Charged and nonpolar groups lie side by side on this site, and a binder has to accommodate both. Covering a nonpolar patch releases water favorably, but covering a charge is costly unless a partner replaces the water it loses. The target is ferrous iron transport protein A from Acidobacteriota, and the binder is an 86-residue minibinder. All structures and effects described here come from a structural model and, though plausible, have not been verified by experiment.

Target sequence: MLPRRRTKRLTLEDVALSREATVAEIDGGRRVRSHLNTLGIHVGDVIRVVERAPFRGPVLVEIHGTRVALGRGIARKVKVDTDALRPGRPA

Starting binder: MKSNKELIEEIKELIKELNKRYGVSYKVEDGKVKVIITEKLPDKGFLYMQGYLPYDKKSKSFVMDDETDKEMLIETVEFLKNYLAQ

Each round mutates the reference, meaning the best design so far, and is compared with it. Mutations always refer to binder residues. The first reference is the starting binder, which the model cannot place reliably on the target, so its residues have no assignable contacts.

Round 1 combines Leu47Lys, in the second helix, with Leu53Asp, in the loop that follows. Predicted affinity falls. Two nonpolar side chains have become charged, which may remove useful packing surface, but the variant has no reliable placement that could confirm this.

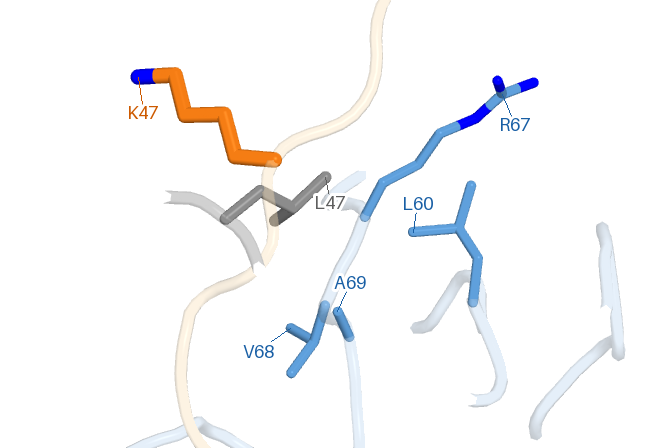
Leu47Lys with target Leu60, Arg67, Val68 and Ala69; close-ups show the old side chain in gray, the new one in orange and target residues in blue. The close-ups each come from a single predicted structure, whose polar contacts are dashed; the text follows the consensus of the predictions, so the two can differ.

Round 2 makes Lys34Tyr in the second strand and Tyr52Phe in the second helix. The pair is predicted to be neutral, and the reference stands. Position 52 keeps its ring and loses only a hydroxyl, while the binding mode remains undefined.

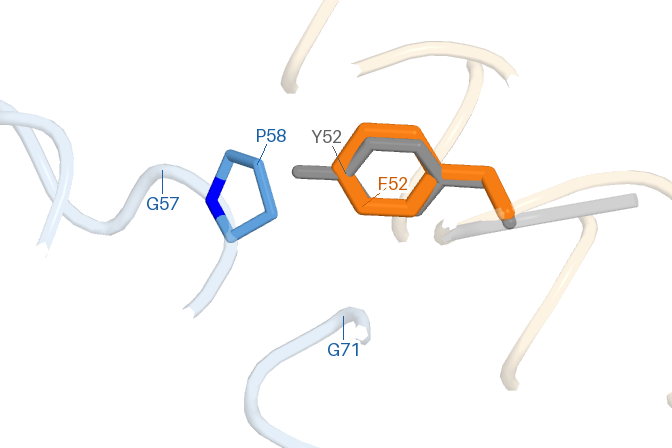
Tyr52Phe with target Gly57, Pro58 and Gly71.

In round 3, Glu67Gln in a loop and Glu75His in the third helix remove two negative charges. The result is a predicted loss, again without a settled orientation. Weaker attraction to the arginine-rich target is one possible cause.

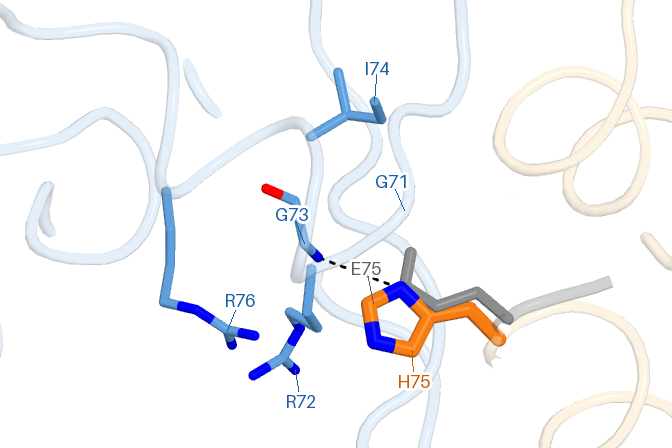
Glu75His with target Arg72, Gly73 and Arg76.

Round 4 enlarges a ring in the second helix with Tyr48Trp and shortens a loop side chain with Glu67Ser. The combination is predicted to be deleterious. No dependable contacts emerge to show which mutation is responsible.

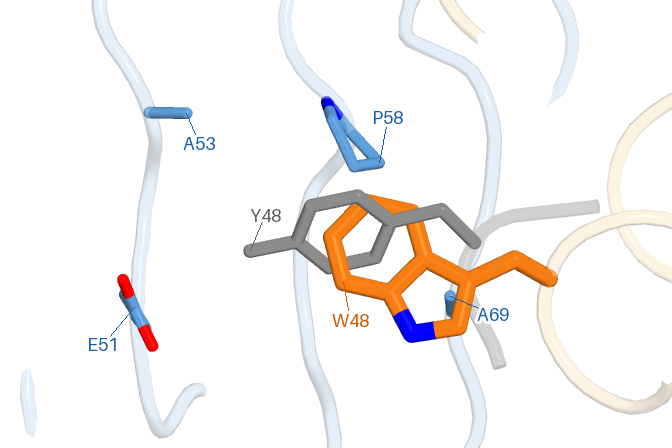
Tyr48Trp with target Glu51, Ala53, Pro58 and Ala69.

Round 5 replaces two tyrosines, through Tyr48Phe and the loop mutation Tyr55Ile. Predicted affinity drops. Both positions lose a hydroxyl and one loses its ring, but with the placement still uncertain, the cause is unknown.

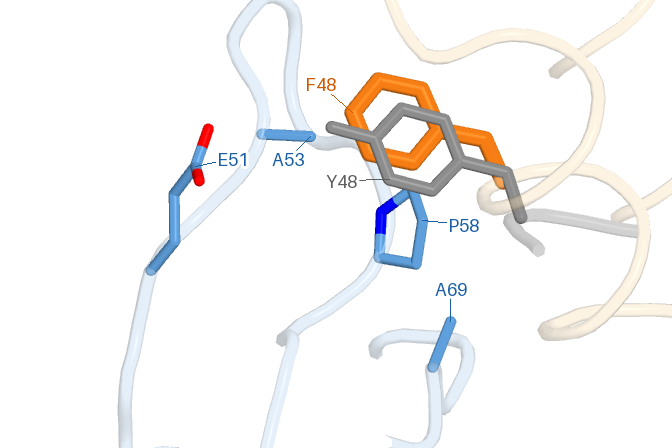
Tyr48Phe with target Glu51, Ala53, Pro58 and Ala69.

Round 6 changes two loop residues with Pro54Val and Glu67Ala. This gives a predicted loss and no trustworthy complex. Every variant lacking Glu67 has fared worse, which suggests that the acid is useful, although each also carries a second mutation.

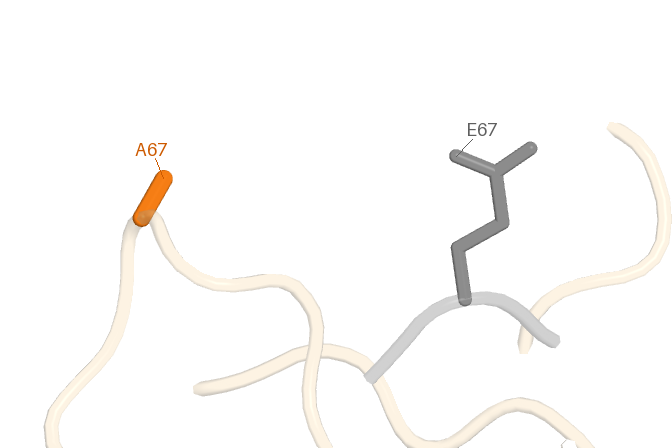
Glu67Ala, with the old and new binders superimposed and no target residue near enough to draw.

Round 7 introduces Met1Pro at the amino terminus and Val63Ile in the third strand. Predicted affinity rises, and the variant becomes the reference. The binder now takes a defined position on the target, yet neither new residue makes a consistent contact with it. The benefit may be indirect, perhaps through packing within the binder, and cannot be assigned to either mutation alone.

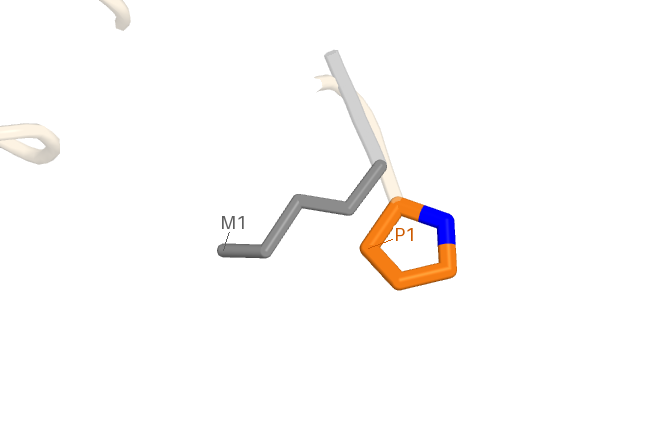
Met1Pro, with no target residue near enough to draw.

Round 8 tests Asp69Glu. In the reference, this loop aspartate lies against target Val32 and forms a salt bridge with target Lys77. Predicted affinity falls sharply, and the model can no longer place the binder reliably. Since the charge is unchanged, the likely problem is reach: one extra methylene may prevent the side chain from fitting against the valine while pairing with the lysine.

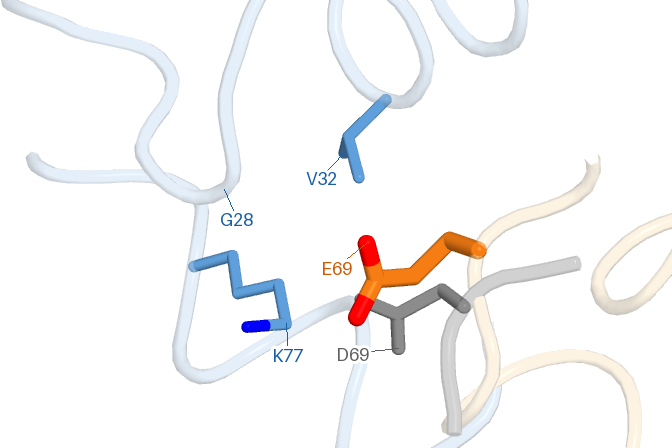
Asp69Glu with target Gly28, Val32 and Lys77.

Round 9 pairs Tyr52Trp with Leu53Ala. Tyr52 rests on target Pro58 and Gly71, whereas Leu53 only grazes target His35. The pair is predicted to be deleterious, and the binding mode becomes uncertain. The larger indole may fit the proline and glycine surface poorly, or the shortened side chain at 53 may give the loop less support.

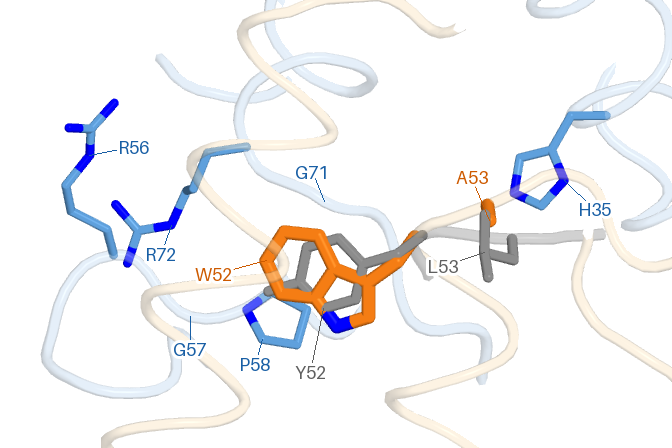
Tyr52Trp and Leu53Ala with target His35, Pro58, Gly71 and Arg72.

In round 10 the mutation is Glu75Met. The glutamate hydrogen-bonds to the backbone of target Gly73 and forms a salt bridge with target Arg76. A large predicted loss follows, with no well-defined complex. Methionine has a similar length but no carboxylate, so the charge and hydrogen bonding are probably what matter here, consistent with the earlier histidine variant.

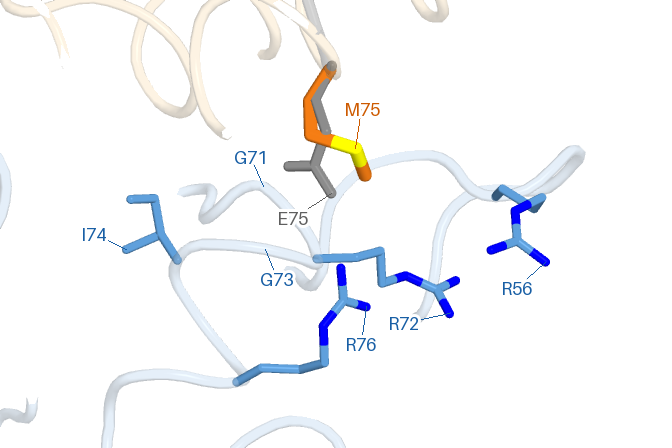
Glu75Met, with the two designs superimposed, beside target Arg72, Gly73 and Arg76.

Round 11 makes Leu47Val, at a residue that sits against Leu60 and Ala69 on the target's strands. Predicted affinity declines, and the placement becomes unreliable. Valine is still nonpolar, but it is shorter and less suited to a helix. Together with the lysine variant, this suggests that the position needs both the reach and the nonpolar character of leucine.

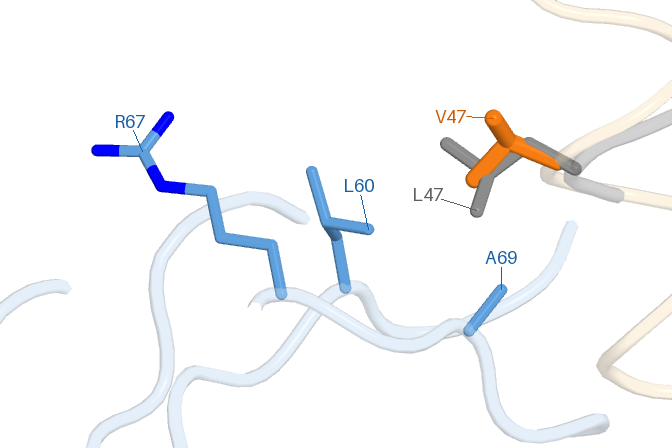
Leu47Val with target Leu60, Arg67 and Ala69.

Round 12 examines Gln50Tyr in the second helix, where the glutamine's backbone hydrogen-bonds to target His35. The mutation is predicted to be strongly deleterious, leaving no clear binding mode. Tyrosine has the same backbone atoms, so that contact does not explain the result. The bulky ring might disturb the helix's position.

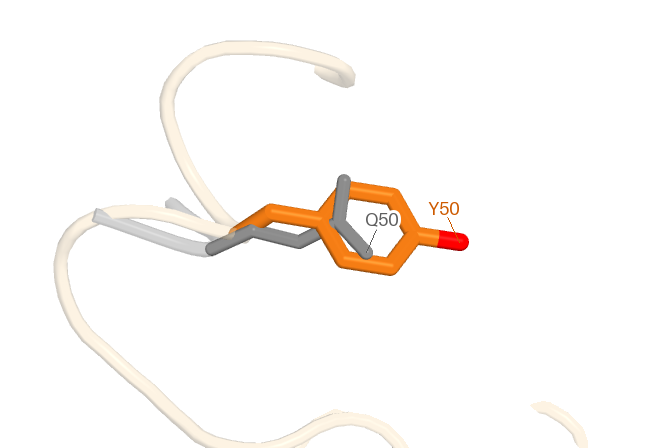
Gln50Tyr, with no target residue near enough to draw.

Round 13 combines Gly51Ile with Glu71Gln. Binder Gly51 makes a main-chain hydrogen bond with the main chain of target Gly71. Binder Glu71, in the third helix, lies against target Gly73 and forms salt bridges with target Arg76 and Lys77. Predicted affinity falls steeply, and no dependable complex remains. Either mutation could be responsible: isoleucine adds bulk where two backbones meet, and glutamine removes a charge shared by two basic partners.

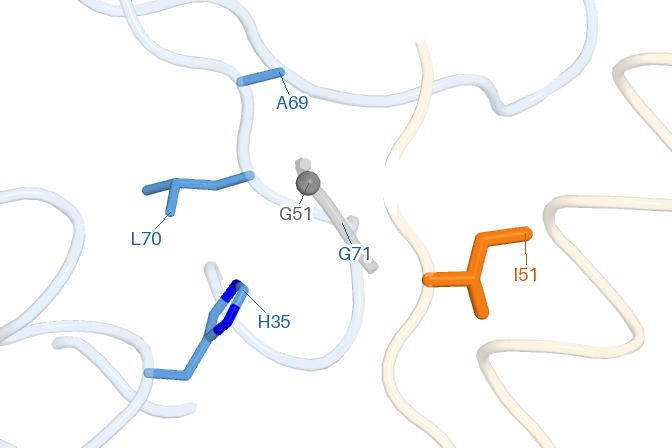
Gly51Ile, with the two designs superimposed, beside target His35, Ala69, Leu70 and Gly71.

Round 14 introduces Gly45Leu in the second helix, at a position with no persistent target contact. The mutation is predicted to be beneficial and is carried into a new reference. Leu45 also stays clear of the target, and a salt bridge between binder Glu67 and target Arg30 disappears, so the contacts do not account for the gain. Leucine favors helices much more than glycine does, and it may steady the segment that presents Leu47, Gly51 and Tyr52.

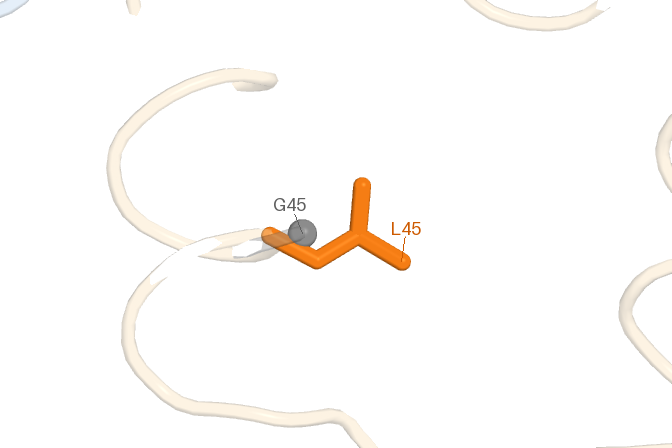
Gly45Leu, with no target residue near enough to draw.

Round 15 makes Leu53Ser and Glu75Tyr. Leu53 brushes target His35. Glu75 now lies along target Arg72, hydrogen-bonds to the backbones of that residue and Gly73, and pairs with target Arg76. The outcome is a large predicted loss, and the binder's position is again unresolved. Removing the carboxylate is a likely cause, since Glu75Met alone is very costly, though the serine may contribute.

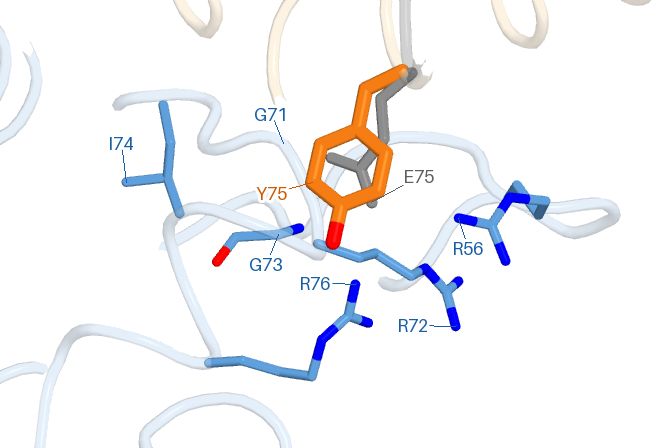
Glu75Tyr, with the two designs superimposed, beside target Arg72, Gly73 and Arg76.

Round 16 combines Lys44Glu with Pro54Thr. Lys44, in the second helix, forms a salt bridge with target Glu51, while the loop residue Pro54 only just reaches target His35. Predicted affinity rises substantially, and both mutations enter the reference. Glu44 has no lasting target contact, but Thr54 hydrogen-bonds to target His35 and packs against target Thr38. Threonine offers both a hydroxyl and a methyl group, which plausibly suits this partly polar helix face better than proline or the valine tried earlier. The charge reversal at 44 may also help against a basic target, so the credit cannot be divided.

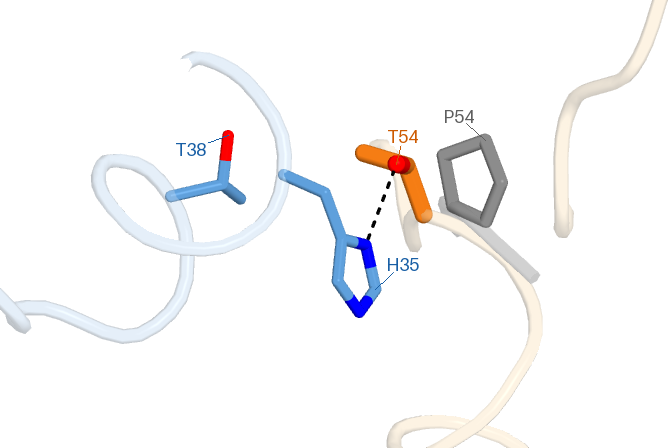
Pro54Thr with target His35 and Thr38.

This design is the best overall. It carries Met1Pro, Lys44Glu, Gly45Leu, Pro54Thr and Val63Ile, and it shows a large predicted gain over the start, with a confidently modelled interface.

Final binder: PKSNKELIEEIKELIKELNKRYGVSYKVEDGKVKVIITEKLPDELFLYMQGYLTYDKKSKSFIMDDETDKEMLIETVEFLKNYLAQ

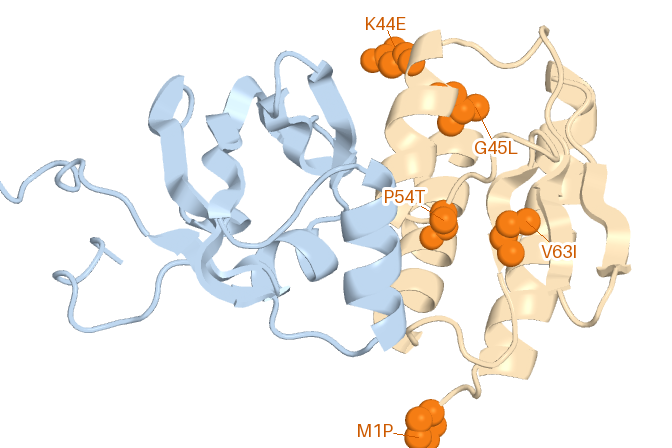
The whole final complex, with the target in pale blue, the binder in pale orange and side chains that differ from the start as orange spheres.

For this target, the predictions favor a closely fitted nonpolar patch alongside a group of acids. On the binder's second helix, Leu47 covers target Leu60, Val68 and Ala69; Tyr48 covers target Ala53, Pro58 and Leu60; and Tyr52 covers target Pro58 and Gly71. These positions appear to suit a leucine and two single aromatic rings. Binder Gly51 allows a close backbone approach to target Gly71. Target His35 hydrogen-bonds with the backbone of binder Gln50 and with the small polar Thr54, and it packs against binder Met72, which also reaches target Ile74.

The target's basic residues are met by binder carboxylates: Asp65 and Glu67 pair with Arg31, Asp69 with Lys77, Glu71 with Arg76 and Lys77, and Glu75 with Arg76. The single mutations argue most directly against lengthening Asp69, removing the acid at 75, shortening Leu47 or placing a large ring at 50. The paired mutations suggest, less certainly, avoiding tryptophan at 48 and 52, bulk at 51 and neutral residues at 67 and 71. Away from the contacts, the predictions favor leucine over glycine at 45, probably because it supports the helix that carries the nonpolar patch.